Substitutions in a nanobody designed against an Aha1-like domain protein

The target is an Activator of Hsp90 ATPase homologue 1/2-like C-terminal domain-containing protein. The site is a mostly helical surface with both leucines and charged side chains.

Target sequence: MDKFERPRLSALGALKRRAEEAVTDKPSFVYVTYIASTPEKVWEALTDADLTAAYWGHRNESDWRPGSRWAHVRTDGSGVEDVVGRVVESKPPTRLVATWAAPAEEDREDRHSRVTFEIQPYEDIVRLTVVHEDLNDEGERSQVGAGWPAVLSNLKSLLETGRTLPQEPWLVPSP

Starting nanobody (VHH, 113 residues): QVQLQESGGGLVQAGGSLRLSCAASGNDKPIFLMGWYRQAPGKEREFVAAILSNGGAFYADSVKGRFTISRDNAKNTVYLQMNSLKPEDTAVYYCASGSRKYWGQGTQVTVSS

Computed backbone of the complex, before any changes:
């Protein structure tokens, strides 16, 4: 929203609502998993680049403060960033919200999706909920719908057993 | 307040071995993730290896097969066994907590050709 255009918002609001109604039909994906762990350990696994390198095959690099940039960096020494975004909320150890974009679209806010991690403790387990919203089309939803279960299964294995799965689960061919 | 103290660095010929130790103190609970990092002159600090309290270990590609990280929870100590050392391994080696909140002072490893 343009914060310097308040007096013109009535007419622009109607146009923006029509555009937002088309955009609010953007696909989303939700995944819930349960991990024998603590919220602090799950938080560390999501935010520590060395841990994300181990179970996700990428270093998630950021200071994880609201407003800071984050990047999903290859582990092959190239420095190539496959995903970029901004931290929207960071409430350790329970809630992390970040935007998610292709590097070429980092400056295209209308192309950014949004990921929310919720970490809820219960006894000796946590429930980890991942909500990925504002995906650009059904193709992107299908891609993250394949990716999130694979990455999060690997995370679960690491935290529960000390080992990632014996094969990289995102390499499993589609049926 | 957690304190980390490295030891075991030194001068070694290429192909040789060293074992680094990192003793932790001041922690009320086992530290979940402990790691080794290194910094060569003029370079940024880089990840070497890390180990979880449940024994899960991971390594940078440059050291896989040559370095082994381990821990002794009873002694509150983490080890780095470094075999087949190369001149490129020359650096100051630092022990750190997983969030990199606490760091040791570092121990110099110098590998001569």
């Amino acid at each position: 929203m343009d914060k310097f255009e308040r007096p013109r918002l009535s007419a622009l609001g109607a146009l923006k609502r029509r555009a937002e109604e088309a955009v609010t039909d953007k696909p989303s994906f939700v995944y819930v998993t349960y991990i024998a762990s603590t919220p602090e350990k799950v938080w560390e696994a999501l935010t520590d680049a060395d841990l994300t390198a181990a179970y996700w095959g990428h270093r998630n690099e950021s200071d994880w403060r609201p407003g800071s940039r984050w990047a999903h960096v290859r582990t092959d020494g190239s420095g190539v960033e496959d995903v970029v975004g901004r931290v929207v909320e960071s409430k350790p150890p329970t809630r992390l919200v970040a935007t998610w974009a292709a590097p070429a679209e980092e400056d295209r806010e209308d192309r950014h999706s949004r990921v929310t991690f919720e970490i809820q403790p219960y006894e000796d387990i946590v429930r980890l909920t991942v909500v990925h919203e504002d995906l650009n089309d059904e193709g992107e939803r299908s891609q993250v719908g394949a990716g999130w279960p694979a990455v999060l299964s690997n995370l679960k294995s690491l935290l529960e057993t000390g080992r990632t799965l014996p094969q990289e689960p995102w390499l499993v061919p589609s049926p | 307040q957690v304190q980390l103290q490295e030891s075991g660095g030194g001068l070694v010929q290429a192909g040789g071995s060293l074992r680094l130790s990192c003793a932790a103190s001041g922690n009320d609970k086992p530290i979940f993730l402990m790691g080794w990092y290194r910094q060569a002159p003029g370079k940024e600090r880089e990840f070497v290896a890390a180990i979880l309290s449940n024994g899960g270990a991971f390594y940078a590609d440059s050291v896989k097969g040559r370095f082994t990280i381990s821990r002794d929870n009873a002694k509150n100590t983490v080890y780095l066994q470094m075999n087949s050392l190369k001149p490129e391994d020359t650096a100051v080696y630092y022990c750190a907590s997983g969030s990199r909140k606490y760091w040791g002072q570092g121990t110099q490893v110098t590998v001569s050709s």

All structures and outcomes described here are computed predictions that no measurement has verified. Residues are numbered sequentially along each chain, not by an antibody scheme.

In the starting binder, CDR1 sets F32 against target K41, E44 and L159, and L33 against target L51. Framework Y37 and F47 rest on target D50, with Y37 also hydrogen bonding to it. In CDR2, L52 meets target L158, F58 covers target L51, A54 and L158, and N54 hydrogen bonds to the backbone of target L159. In CDR3, the S99 backbone hydrogen bonds to target E44, while R100 forms a salt bridge with target D50 but lies near the like-charged target R59. Each candidate is made from, and compared with, the best design so far, called the parent.

(1) L52N, S53Q and N54L, all in CDR2, are together computed to be strongly unfavorable. In the parent, these positions contact target L158, K41 and the L159 backbone, respectively; the candidate cannot be placed reliably. Losing both nonpolar packing and a hydrogen-bonding amide is a plausible cause, though the substitutions cannot be judged separately.

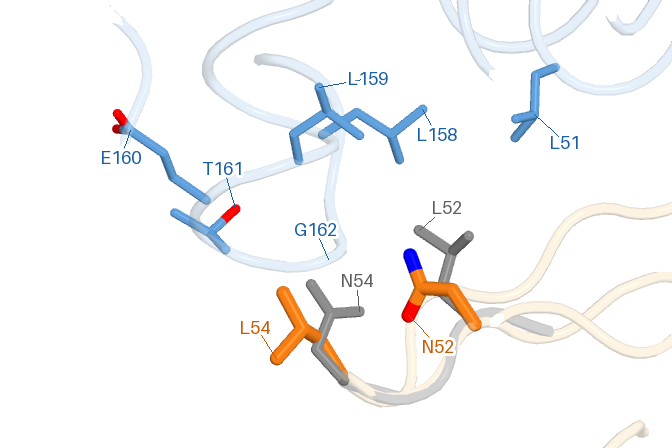
L52N and N54L overlaid on the parent's pose near target L158 and L159, with old side chains gray, new ones orange and target residues blue. Only one of the repeated predictions is pictured each time, with dashes for its possible hydrogen bonds; the description keeps to bonds found in a majority of the models.

(2) A57T in CDR2 with G98N in CDR3 comes out far behind in the prediction. Binder A57 only grazes target G162, as binder G98 does target E44 and D48. With the larger side chains, the model finds no dependable binding mode. Crowding is possible, but such light contacts do not explain the result.

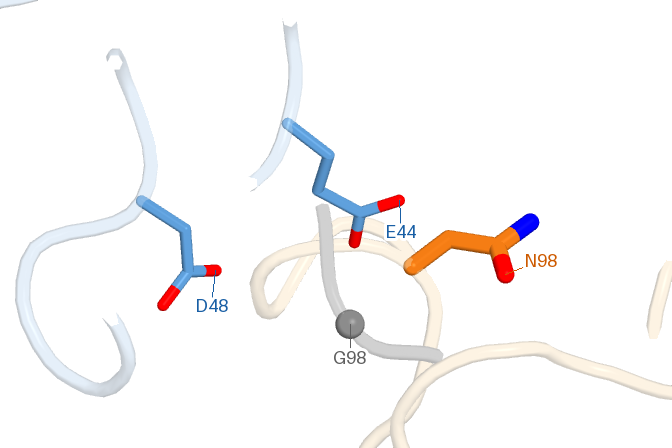
G98N beside target E44 and D48.

(3) F32K in CDR1 is predicted to weaken binding greatly. The parent's ring lies across target K41, E44 and L159, whereas the lysine candidate has no well-defined position. A flexible cation probably replaces that broad nonpolar surface poorly and may be repelled by target K41. The starting design remains the parent.

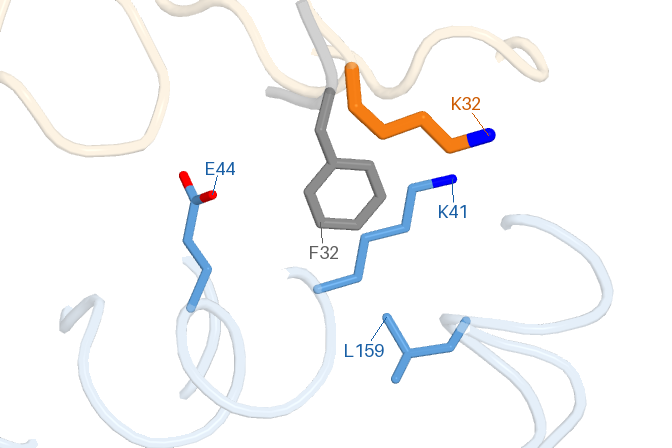
F32K overlaid on the parent's pose, with target K41, E44 and L159.

(4) L33K in CDR1 with S99R in CDR3 comes out far ahead in the prediction. Binder K33 retains the contact with target L51 and adds packing and salt bridges with target D48 and D50. Binder R99 trades serine's backbone bond to target E44 for a hydrogen bond to target T47 and packing against T47 and D48. Binder L52 also replaces F58 against target L51. Lysine seems well suited here, offering a hydrocarbon stem to the leucine and a positive tip to the aspartates, although this candidate does not isolate its effect. Both substitutions are carried forward.

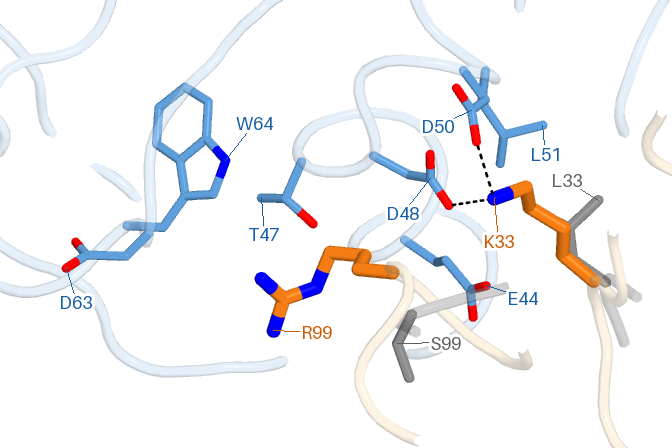
L33K and S99R with target E44, T47, D48, D50 and L51.

(5) G56D and F58Y in CDR2, combined with R100G in CDR3, are computed to be highly unfavorable. In the parent, G56 brushes target G162, F58 rests on target A54 and L158, and R100 sits near target R59. The candidate's placement is uncertain. Any relief of charge repulsion is apparently outweighed, perhaps by added bulk and polarity in CDR2 or a more flexible CDR3.

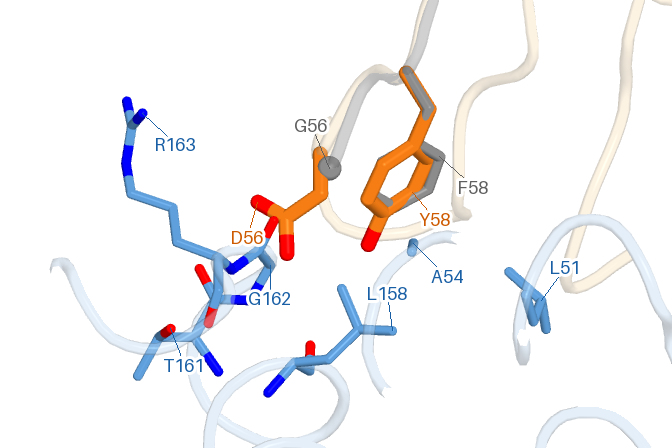
G56D and F58Y overlaid on the parent's pose, near target A54, L158 and G162.

(6) S53D in CDR2 is predicted to strengthen binding. Serine scarcely reaches target K41, whereas aspartate forms a salt bridge with it. As this is the only substitution, the new charge pair is the likely source of the gain. D53 joins the parent.

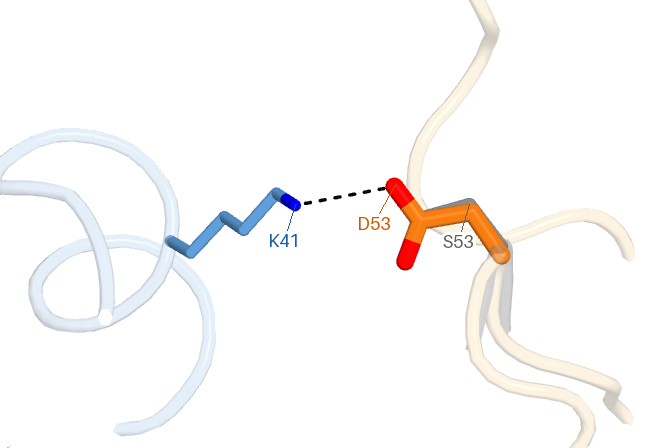
S53D beside target K41.

(7) N54L, now alone, comes out behind in the prediction. The binder's asparagine hydrogen bonds to the backbone of target L158 and L159; leucine instead leans on target T161 and G162. The backbone near this helix end appears to prefer a polar partner, and N54 is retained.

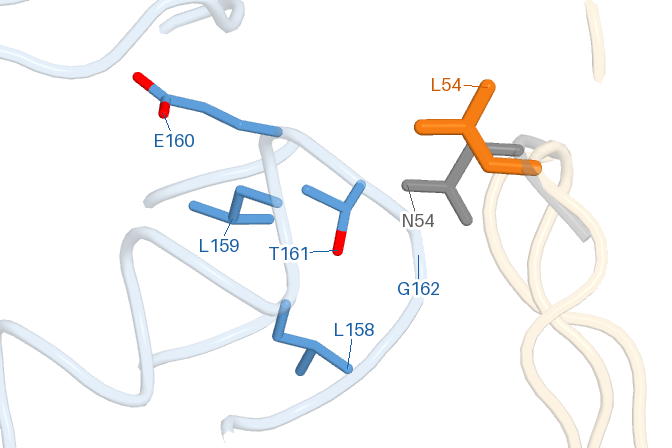
N54L with target L158, L159, T161 and G162.

(8) D28E in CDR1 is computed to be essentially neutral. Neither side chain makes a persistent contact with the target, and the charge is conserved, so little effect is expected. The parent is unchanged.

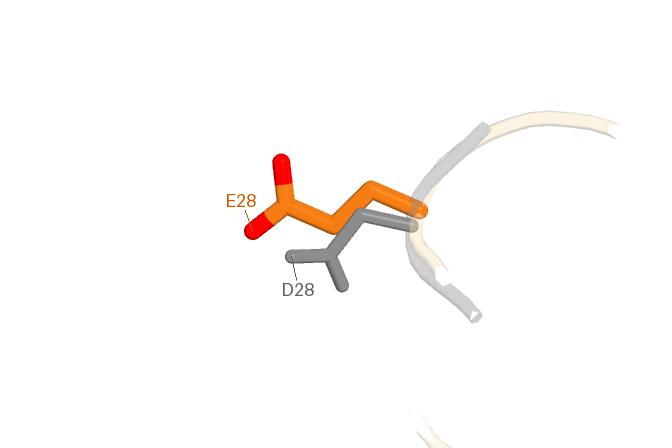
D28E, with no target residue near enough to be drawn.

(9) D28E together with G98S and Q100 in place of arginine (R100Q) is computed to be favorable. In CDR3, S98 hydrogen bonds to target E44, which glycine only skimmed, and the R99 backbone gains a bond to the same residue. Binder Q100 hydrogen bonds to target D50, where the parent's arginine has no lasting contact. Binder E28 still lacks a steady partner and is neutral alone, so the gain probably comes from one or both CDR3 substitutions. All three pass into the parent.

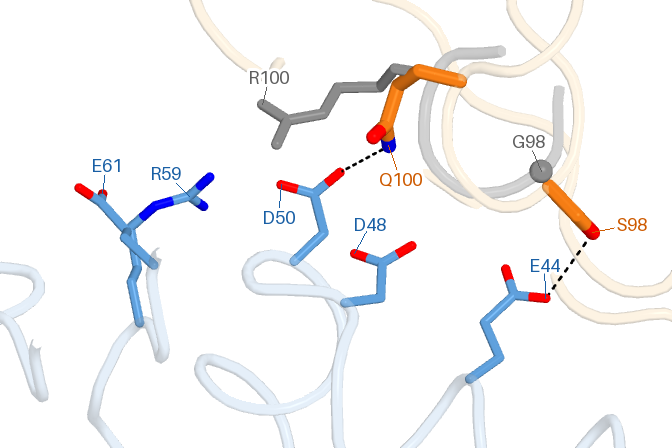
G98S and R100Q with target E44, D48, D50 and R59.

(10) F58I in CDR2 with R99S in CDR3 comes out about level in the prediction. Binder I58 keeps phenylalanine's contacts with target D50 and A54 but not L51. Binder S99 loses arginine's packing against target E44 while preserving the backbone hydrogen bond. Unless opposing effects cancel, neither the ring nor the arginine seems essential. The parent keeps F58 and R99.

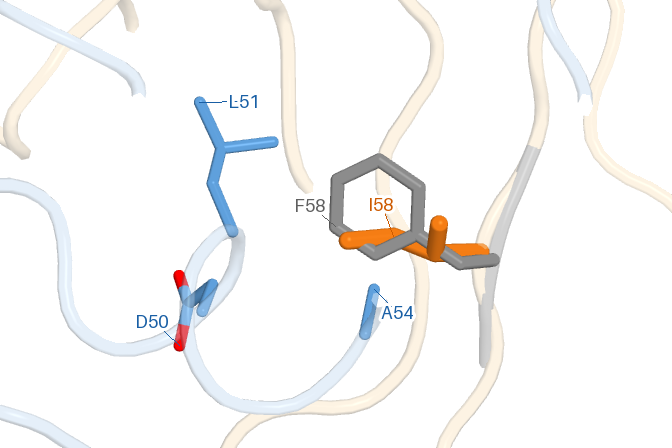
F58I with target D50, L51 and A54.

(11) K33V with Q100R is predicted to weaken binding sharply. Binder V33 still touches target L51 but cannot form lysine's salt bridges with target D48 and D50. Binder R100 takes these up in place of glutamine's hydrogen bond, yet binder L52 loses target L51 and the binder R99 backbone loses target E44. This suggests that a positive charge supplied from position 100 does not replace one at position 33.

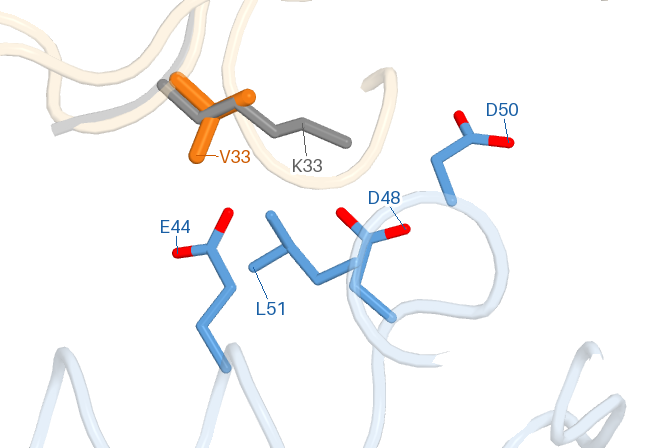
K33V with target E44, D48, D50 and L51.

(12) The CDR3 pair S98M and Q100H is computed to be unfavorable. Hydrogen bonds to target E44 and D50, respectively, give way to glancing contacts. The binder R99 backbone also releases target E44, although binder K33 gains packing against target D50. The bulkier replacements probably fit these carboxylates less well, and neither is kept.

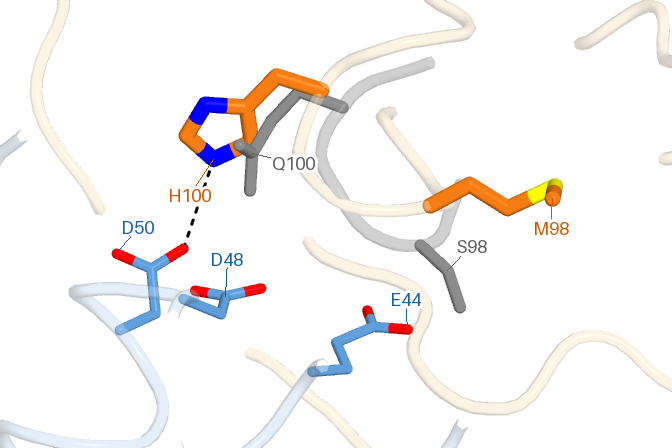
S98M and Q100H with target E44, D48 and D50.

(13) With D53Y and G56N in CDR2, the design comes out far behind in the prediction. The parent's D53 pairs with target K41 and its G56 lightly touches target G162; the candidate yields no trustworthy complex. Tyrosine cannot keep the salt bridge, but the starting design docks without it, so bulk at position 53 or loss of the glycine may also matter.

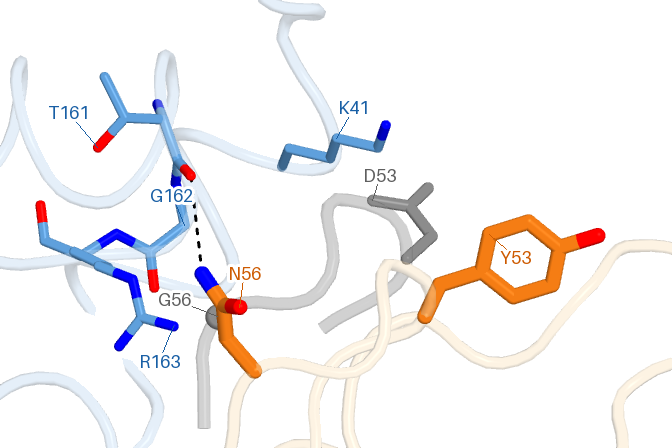
D53Y and G56N with target K41, T161, G162 and R163.

(14) F32E with K33M in CDR1 is computed to be very unfavorable. These remove the ring lying on target K41, E44 and L159 and the charge paired with target D48 and D50, and no reliable arrangement emerges. Glutamate may additionally be repelled by target E44. The parent is retained.

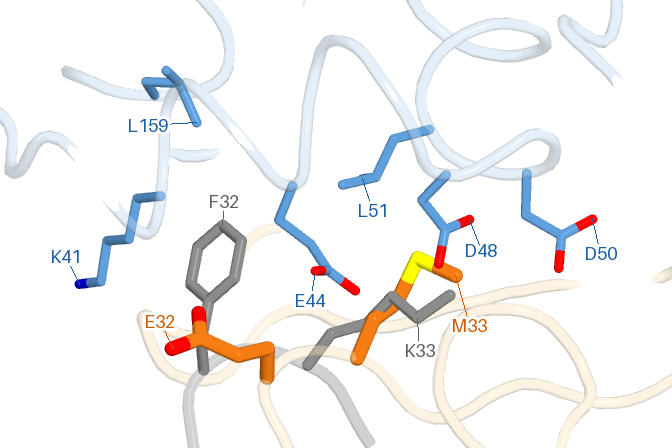
F32E and K33M with target K41, E44, D48, D50 and L159.

(15) K33E alone is predicted to weaken binding severely. The salt bridges give way to a negative charge beside target D48 and D50. Binder F32 also loses target L159, and binder S98 and R99 lose their hydrogen bonds to target E44. Repulsion at this position appears to disturb the wider interface, and K33 stays.

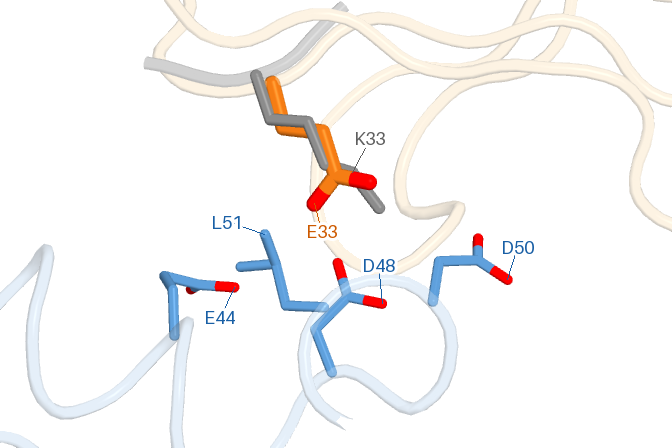
K33E with target E44, D48, D50 and L51.

The best design overall is candidate 9, carrying D28E, L33K, S53D, G98S, S99R and R100Q. It comes out far ahead of the start in the prediction, with a confidently modelled interface.

Final sequence: QVQLQESGGGLVQAGGSLRLSCAASGNEKPIFKMGWYRQAPGKEREFVAAILDNGGAFYADSVKGRFTISRDNAKNTVYLQMNSLKPEDTAVYYCASSRQKYWGQGTQVTVSS

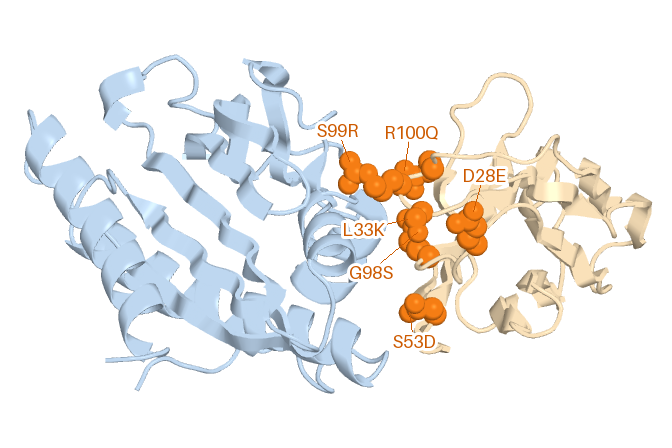
The final complex, with the target pale blue, the binder pale orange and side chains that differ from the start as orange spheres.

Against this target, the predictions favor a binder with phenylalanine at position 32, lying across target K41, E44 and L159, and lysine at 33, reaching past target L51 to D48 and D50. In CDR2, they favor aspartate at 53 for target K41 and asparagine at 54 for the backbone of target L158 and L159. Nonpolar binder residues at 52 and 58 cover target L51, A54 and L158, while framework Y37 and F47, never varied, rest on target D50. In CDR3, serine at 98 and glutamine at 100 are favored together as hydrogen-bond partners for target E44 and D50. Binder positions 28, 58 and 99 appear to tolerate some change. The predictions disfavor a charged residue at 32, an acid at 33 and leucine at 54. Replacing K33 with a nonpolar residue, enlarging G56 or going beyond serine in size at 98 also looks costly, though that evidence comes only from combined substitutions.